The binder covers a surface formed by an exposed strand and the neighboring helices and loops of its target, an RNase H type-1 domain-containing protein from Legionellales.

The target's sequence: MTNSAVLPEDIIADGADYTLIHGIKVRKGSVAAFIANIDILENPHSSSEDKNNALQMMKELAPAIVTVGLHHHVTFKNKQADEIIREASNSLGSVDNSPAAYVPRLVRGINRWSN

The starting minibinder's sequence: ESKIIEIIKEFKKNEDPKKLLKFLIKNGVDIEKIIKEFSGKDSNIEFKYFEKSKDFSEEEAEILLFILDDLKALFEYKKKQ

A model of the two together, with the target as the first chain:
Amino acid sequence: MTNSAVLPEDIIADGADYTLIHGIKVRKGSVAAFIANIDILENPHSSSEDKNNALQMMKELAPAIVTVGLHHHVTFKNKQADEIIREASNSLGSVDNSPAAYVPRLVRGINRWSN
Amino acid sequence: ESKIIEIIKEFKKNEDPKKLLKFLIKNGVDIEKIIKEFSGKDSNIEFKYFEKSKDFSEEEAEILLFILDDLKALFEYKKKQ
């Protein structure tokens, strides 16, 4: 079985701690992982399962993208990525609360994100 | 260009985000150009506008360097693939 989504810790190992942005803990590698998962969506060799896992991880990483404000500076050419960020931005703007930080899968055990 | 690559190597050596950002600004480095270089021409992102960094707060500098560090790590990750 091929691995699922690209995690932030796959790109920047868990020895690199969170960075505080607007008082919110954002894991190093979250921006990188979001972009890397778009590559999975666009790879014609990706299975439907791999694409679904990449989409789910992107949704988990989207609050980090919005928190750092990347979406103010770039446009995502991928329509699914753009929709995910738009939804995350609208949700954060609708409620006055802190977004949940991404929790490393290694801390919570492998495959805990499969629903 | 090789100038941008050398700036990224200097970024990796510096652990003080304010000092690094001041170095980049002082040397006339366009932050948008650095992000574009790491993303590549065929990347899945396209830059809209990146405001010139004249009056960075410490928090704004940390955010920009967080983004740059992630993009650098992504570039290196993709080279392994």

The binder's strand and flanking loops run along target His73 to Lys77, while its fourth helix lies across target Val68 and the stretch from Gly29 to Ala36. All structures and binding outcomes here come from computation, not experiment. Mutations always name binder residues, and each design is compared with the working design, the best so far, beginning with the starting binder.

## Design 1

Ile4Met and Ile35Leu alter the first and third helices, where neither isoleucine steadily touches the target. They leave the binder's predicted hold as it was. The new residues make no steady contact either, which probably explains the tie, and neither is kept.

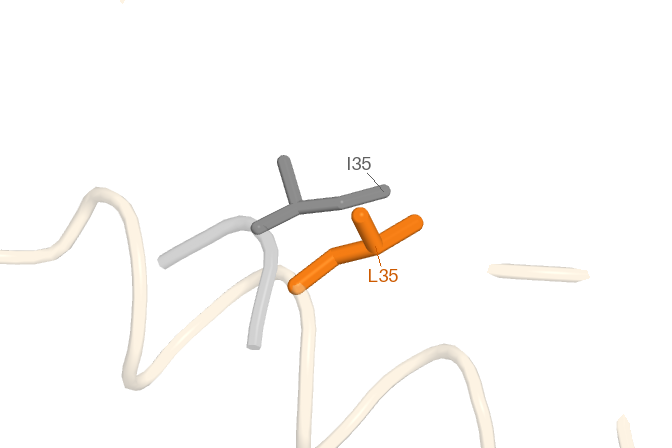
Ile35Leu has no target residue close enough to draw; close-ups show old side chains in gray, new ones in orange and target residues in blue. In every panel, a dashed line is a polar contact in that particular model; only those that persist from model to model count as bonds in the text.

## Design 2

Ile45Leu changes a strand residue resting on target Phe76, and Tyr77Trp a fourth-helix residue against target Val6 and Ile11. The result is predicted to bind as tightly as the working design. Leu45 adds target Val74, and Trp77 hydrogen bonds to the backbone of target Asp10. Both swaps preserve the old packing, but the additions apparently count for little here, and neither is kept.

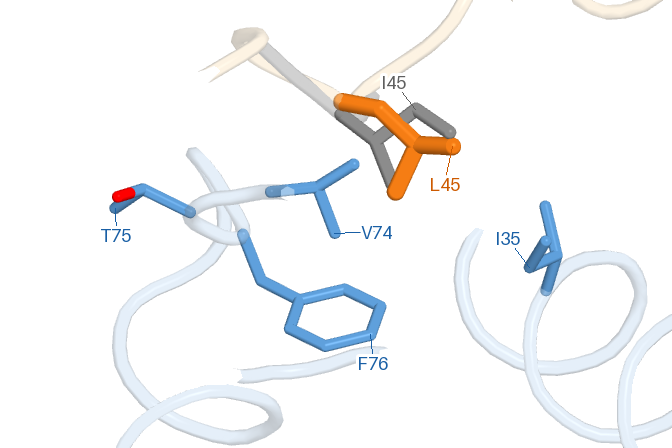
Ile45Leu is shown with target Ile35, Val74, Thr75 and Phe76.

## Design 3

This design combines Asn44Phe, Glu46Ser, Lys48Leu and Tyr77Met. Asn44 hydrogen bonds to target Ile35, Asp39 and Lys77, Glu46 and Lys48 pair backbones with target Thr75 and His73, and Tyr77 touches target Val6 and Ile11. The variant is expected to fall short of the working design in binding. The model cannot place it reliably, so any explanation is a guess, though phenylalanine cannot supply Asn44's side-chain hydrogen bonds.

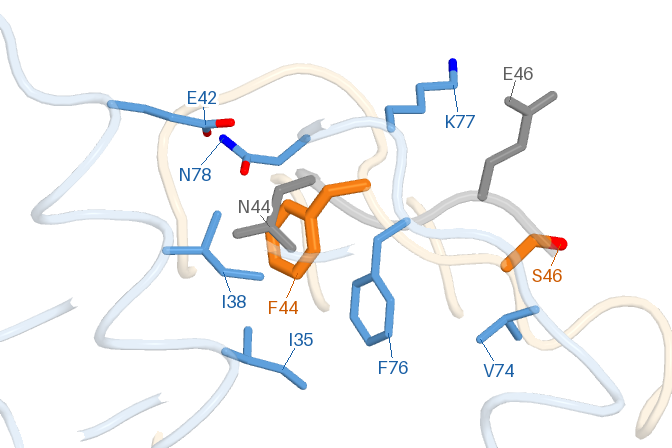
Asn44Phe and Glu46Ser appear with target residues including Ile35, Ile38, Phe76 and Lys77.

## Design 4

Ser39Val replaces a third-helix residue with no steady contact, Ser43Lys a loop residue whose backbone bonds to target Lys77, and Ile45Leu the strand residue on target Phe76. With these in the binder, predicted affinity rises. Val39 packs against target Val74, Lys43 forms a salt bridge with target Asp39, and Leu45 touches target Ile35 and Phe76. Extra nonpolar packing and a complementary charge may both help. All three are carried forward.

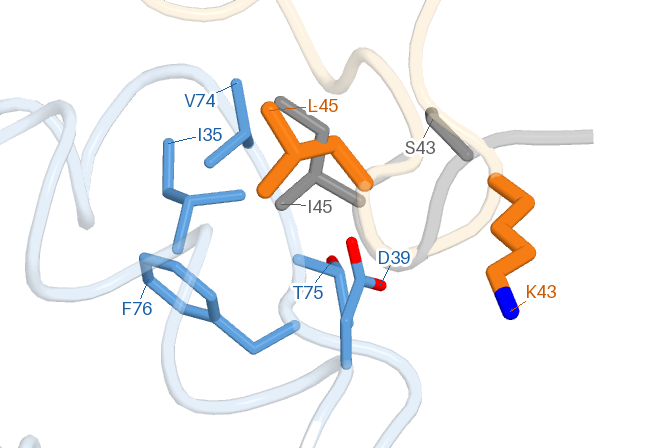
Ile45Leu and Ser43Lys are shown with target Ile35, Asp39, Val74 and Phe76.

## Design 5

Glu46Asp shortens the strand residue beside target Thr75 and Lys77, while Asp55Ile and Leu64Phe change loop and fourth-helix residues without steady contacts. In their presence, modelled binding appears diminished. Asp46 gains a salt bridge to target Lys77, Phe64 meets target His73, and Ile55 makes no steady contact. Binder Tyr49 loses a backbone hydrogen bond to target His73, but the contacts offer no clear explanation.

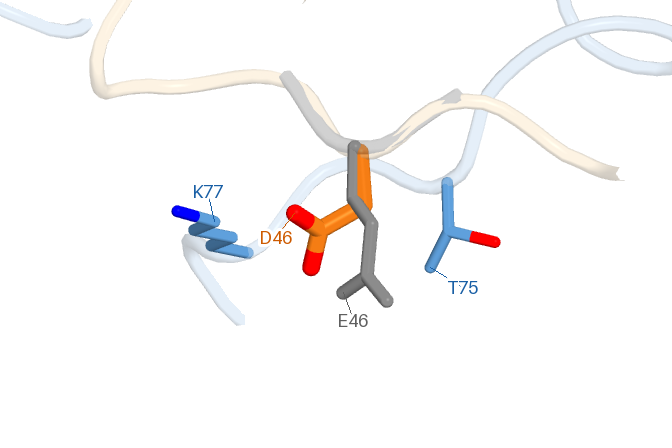
Glu46Asp is shown with target Thr75 and Lys77.

## Design 6

Ile63Lys and Leu64Phe are neighbors in the fourth helix, where Ile63 touches target Ile21, His22 and Val68 and Leu64 has no steady partner. The pair tightens the binder's predicted hold. Lys63 still packs against target Ile21 and Val68, as lysine's long carbon chain allows, while Phe64 makes no steady contact. Binder Glu59 gains a hydrogen bond to target His22 and binder Phe66 reaches target Val31, so the helix may sit better. Both mutations join the working design.

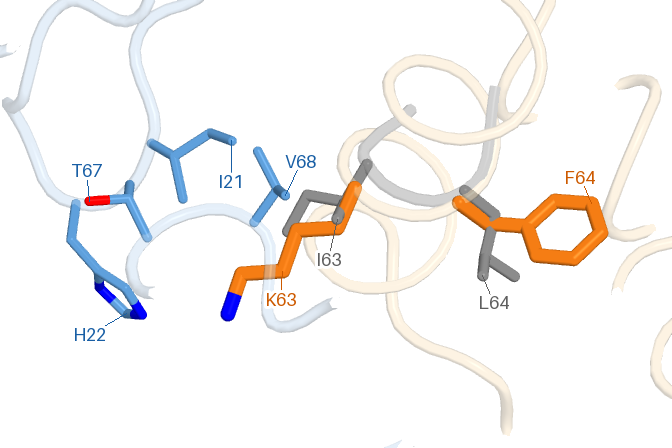
Ile63Lys and Leu64Phe appear with target Ile21, His22, Thr67 and Val68.

## Design 7

Asn44Met replaces the loop residue touching target Ile38, Asp39 and Lys77, and Leu45Glu the strand residue against target Ile35 and Phe76. The resulting binder is predicted to bind far more loosely. Met44 now meets target Val74, Glu45 pairs with target Thr75, and binder Lys43 takes over Asn44's backbone pairing. The strand seems to slip by one residue, plausibly because a charge suits Leu45's nonpolar site poorly and methionine cannot replace asparagine's hydrogen bonding.

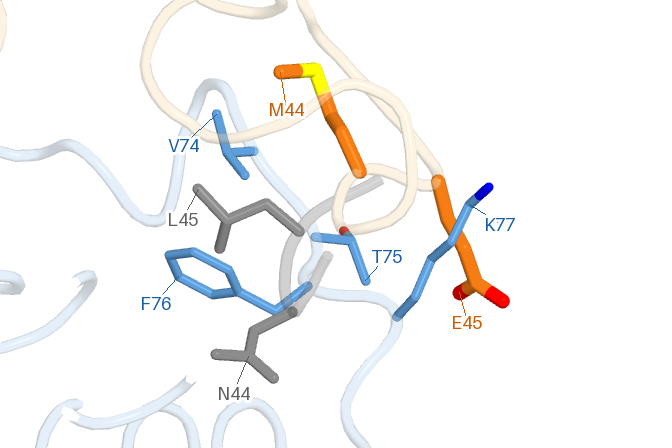
Asn44Met and Leu45Glu appear with target Val74 to Lys77, with the old binder laid onto the new pose.

## Design 8

Lys63Ser, Phe66Ile, Ala73Leu and Leu74Ile all alter the fourth helix. On the target, Lys63 touches Ile21 and Val68, Phe66 touches Thr19, Val26 to Lys28, Val31 and Val68, Ala73 touches Ile12, and Leu74 touches Ala32, Ile35 and Ala36. This variant is expected to bind less well than the working design. Ser63 retains only target Val68, and Ile66 only target Thr19 and Val68. Leu73 shifts to target Ile11 and Lys28, while Ile74 keeps the old partners. Lost packing at binder positions 63 and 66 is the likeliest cause.

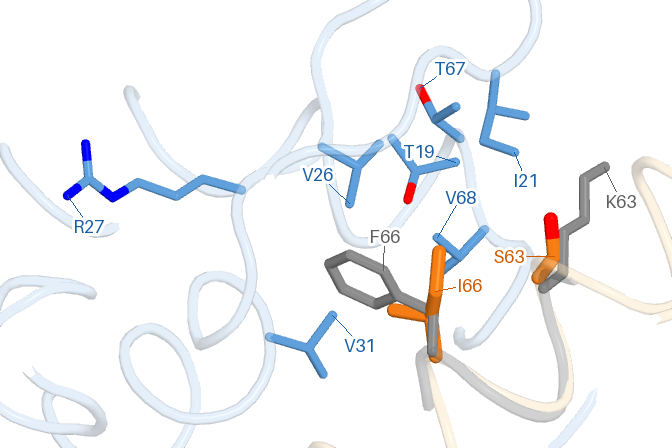
Phe66Ile and Lys63Ser appear with target residues including Thr19, Ile21, Val26, Val31 and Val68.

## Design 9

Glu62Tyr and Lys78Asn change fourth-helix residues that respectively touch target Thr19 and form a salt bridge with target Asp39. With both in place, predicted affinity falls. Tyr62 hydrogen bonds to target Thr19 and packs against target Ile21, but binder Phe66 and Lys63 lose those same partners. Asn78 only grazes target Asp39. The ring may merely displace its neighbors while a useful charge pair disappears.

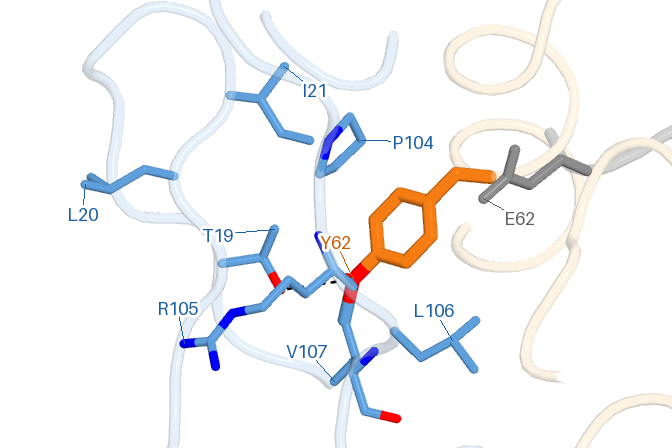
Glu62Tyr is shown with target residues including Thr19, Leu20 and Ile21.

## Design 10

Glu15Asp and Lys72Ser, which change residues lacking steady contacts, accompany Asn44Tyr and Glu46Lys. Asn44 lies against target Ile38, Asp39 and Lys77, and Glu46 against target Thr75 and Lys77. Modelled binding appears greatly diminished. Tyr44 and Lys46 keep those contacts, and Asp15 and Ser72 make none, but binder Val39 loses target Val74 and binder Leu45 loses target Ile35. The bulky tyrosine may disturb nearby packing, and Lys46 may repel target Lys77.

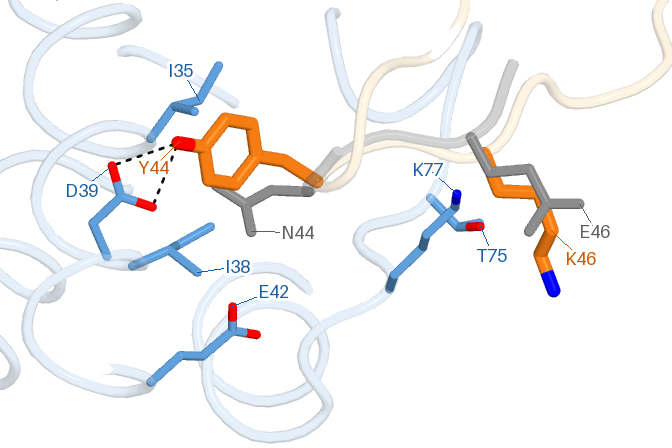
Asn44Tyr and Glu46Lys appear with target Ile35, Ile38, Asp39, Thr75 and Lys77.

## Design 11

Here the mutations are Glu46Met, Glu51Ser, Glu62Ser and Ala73Leu. Glu46 lies along target Thr75 and Lys77, Glu51 brushes target His73, Glu62 touches target Thr19, and Ala73 meets target Ile12. Together they greatly loosen the predicted hold. No trustworthy pose emerges to explain this. Losing the acid beside target Lys77 could matter, as could crowding by Leu73, although Design 8 found room for that leucine.

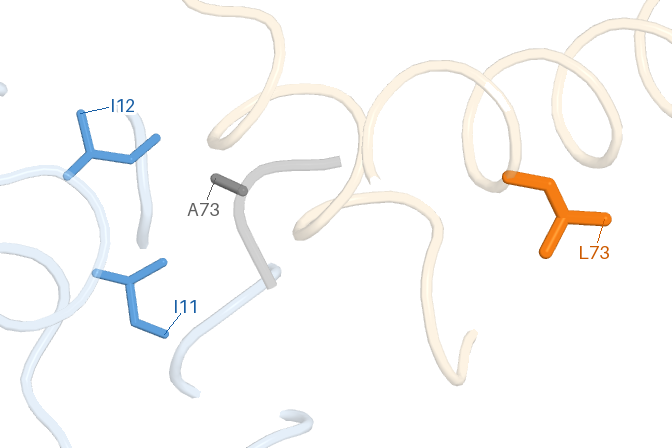
Ala73Leu is shown with target Ile11 and Ile12, with the variant laid onto the earlier design's pose.

## Design 12

This design brings together Ile35Leu, Glu46Asp, Glu58Asp and Tyr77Trp. Binder Ile35 now touches target His73, Glu46 lies along target Thr75 and Lys77, Glu58 has no steady partner, and Tyr77 touches target Val6, Asp10 and Ile11. The result is predicted to be a tighter binder than the working design.

Asp46 forms a salt bridge with target Lys77, while Trp77 reaches target Ala36 and hydrogen bonds to the backbone of target Asp10. Leu35 keeps target His73, and Asp58 makes no steady contact. The new bonds plausibly help, but Asp46 and Trp77 each appeared earlier in designs that did not improve, so context seems to matter. All four are carried forward.

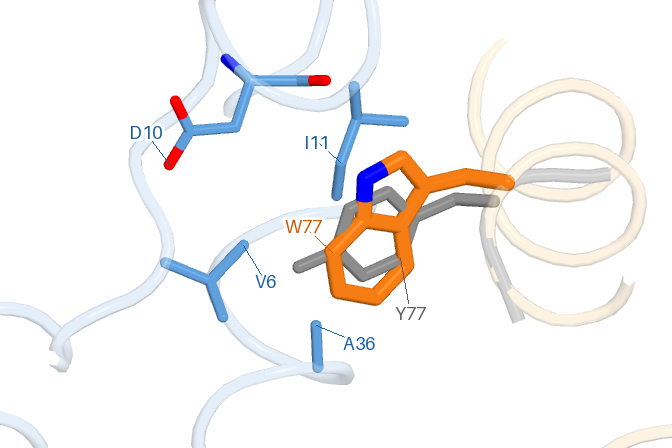
Tyr77Trp is shown with target Val6, Asp10, Ile11 and Ala36.

## Design 13

Glu15Asp changes a loop residue with no steady contact, and Phe66Val the ring lying among target Thr19, Val26 to Lys28, Val31 and Val68. The variant is expected to fall far short of the working design in binding. Its pose is too uncertain to read. Valine probably cannot fill the ring's space, echoing Design 8, though Asp15 has now featured in two large predicted losses and cannot be cleared.

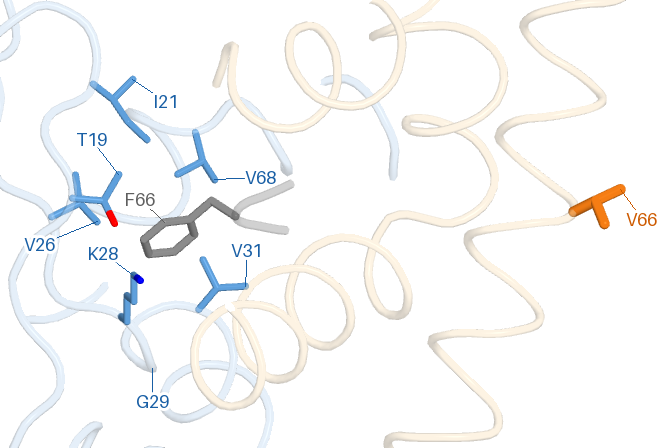
Phe66Val appears with target residues including Thr19, Val26, Lys28, Val31 and Val68, with the variant laid onto the earlier design's pose.

## Design 14

Lys33Tyr changes a third-helix residue without steady contact. In the fourth helix, Glu62Leu and Leu71Met change residues that respectively graze target Thr19 and Leu20, and target Ile35. With these mutations, predicted affinity falls. Leu62 packs against target Thr19 and Ile21, and Tyr33 makes no steady contact. Met71 settles on target Ile35 as binder Leu45 leaves it for target Val74, so the new packing may come at a neighbor's expense.

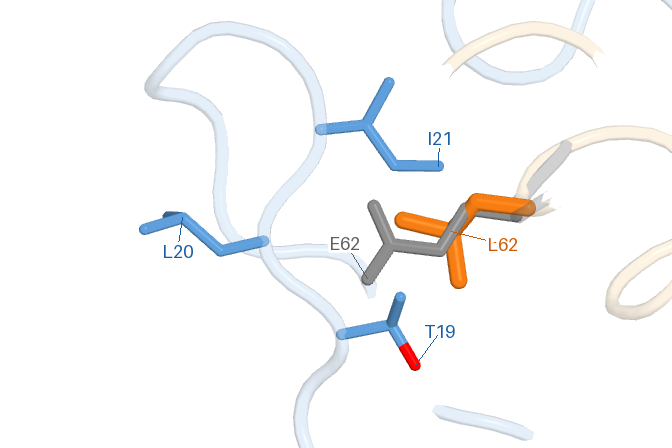
Glu62Leu is shown with target Thr19, Leu20 and Ile21.

## Design 15

Lys43Ser and Leu45Ile restore starting residues, alongside Phe47Tyr and Lys63Arg. On the target, Lys43 bonds through its backbone to Lys77, Leu45 touches Ile35 and Phe76, Phe47 grazes His73, and Lys63 touches Ile21 and Val68. Modelled binding appears diminished. The old contacts persist, Ile45 and Tyr47 add some contact with target Val74, and Arg63 hydrogen bonds to target His22. These contacts do not account for the decline.

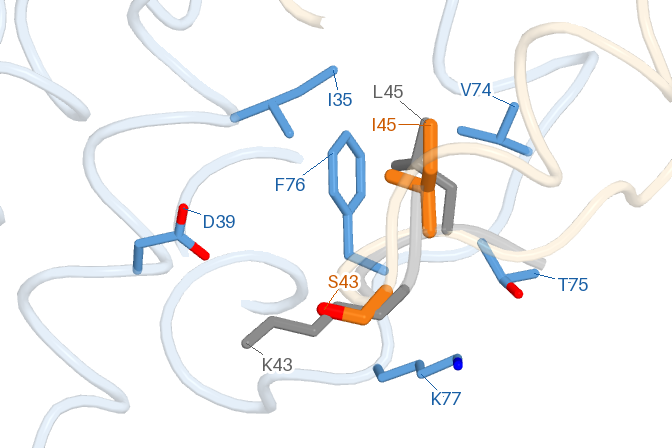
Leu45Ile and Lys43Ser appear with target Ile35, Asp39 and Val74 to Lys77.

## Design 16

Phe47Leu changes the strand residue grazing target His73, and Glu62Leu the helix residue grazing target Thr19 and Leu20. They leave the predicted hold far looser. Leu47 only skims target His73 and Val74, Leu62 packs against target Thr19, and binder Tyr49 loses a backbone hydrogen bond to target His73. Leu62 accompanied a smaller loss in Design 14, so suspicion falls on removing Phe47, whose ring may support the binder's strand.

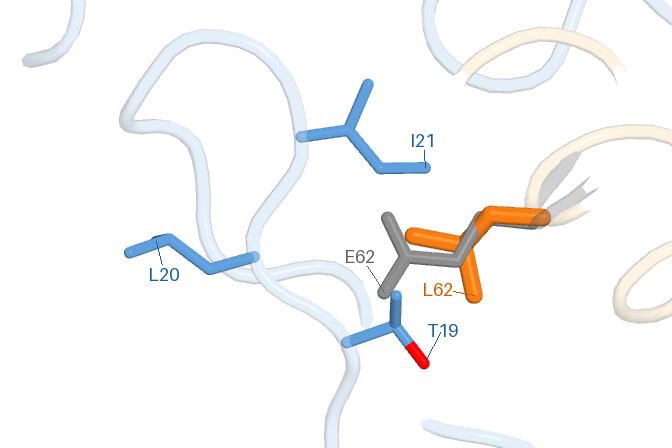
Glu62Leu appears with target Thr19, Leu20 and Ile21.

## What the target wants

Design 12 is the best overall and is predicted to bind far better than the starting binder. It carries Ile35Leu, Ser39Val, Ser43Lys, Ile45Leu, Glu46Asp, Glu58Asp, Ile63Lys, Leu64Phe and Tyr77Trp.

Its sequence: ESKIIEIIKEFKKNEDPKKLLKFLIKNGVDIEKILKEFVGKDKNLDFKYFEKSKDFSDEEAEKFLFILDDLKALFEWKKKQ

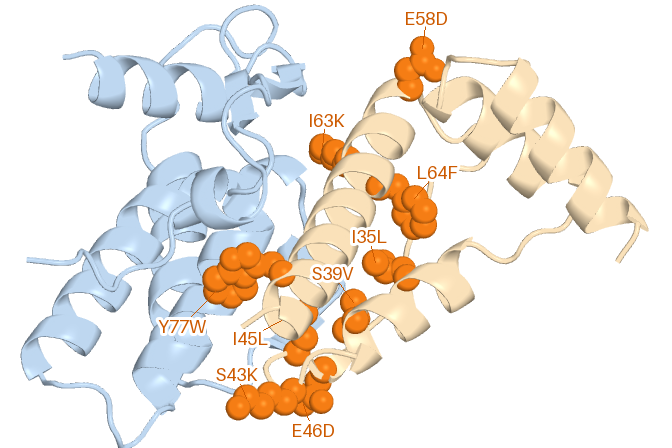
The whole final complex shows the target in pale blue, the binder in pale orange and side chains that differ from the start as orange spheres.

Because mutations came in groups, individual preferences remain inferences. Along target His73 to Lys77, the predictions favor steady backbone pairing, with a small polar asparagine at binder position 44, nonpolar side chains at 39 and 45, an acid at 46 facing target Lys77, and phenylalanine at 47.

On the binder's fourth helix, they favor a long side chain at 63 over target Ile21 and Val68, and large aromatics at 66 and 77 to cover the patches around target Val26 and Ile11. Binder Leu74 packs against target Ala32, Ile35 and Ala36, and binder Lys78 complements target Asp39. Binder Asp70 hydrogen bonds to the backbone of target Gly29 to Ala32, though it is never varied.

The predictions discourage shrinking binder Phe66, enlarging Asn44, putting a charge at 45, removing the acid at 46 or replacing Glu62 with a large nonpolar or aromatic residue. They often fail to reward added contacts, especially when existing ones are displaced.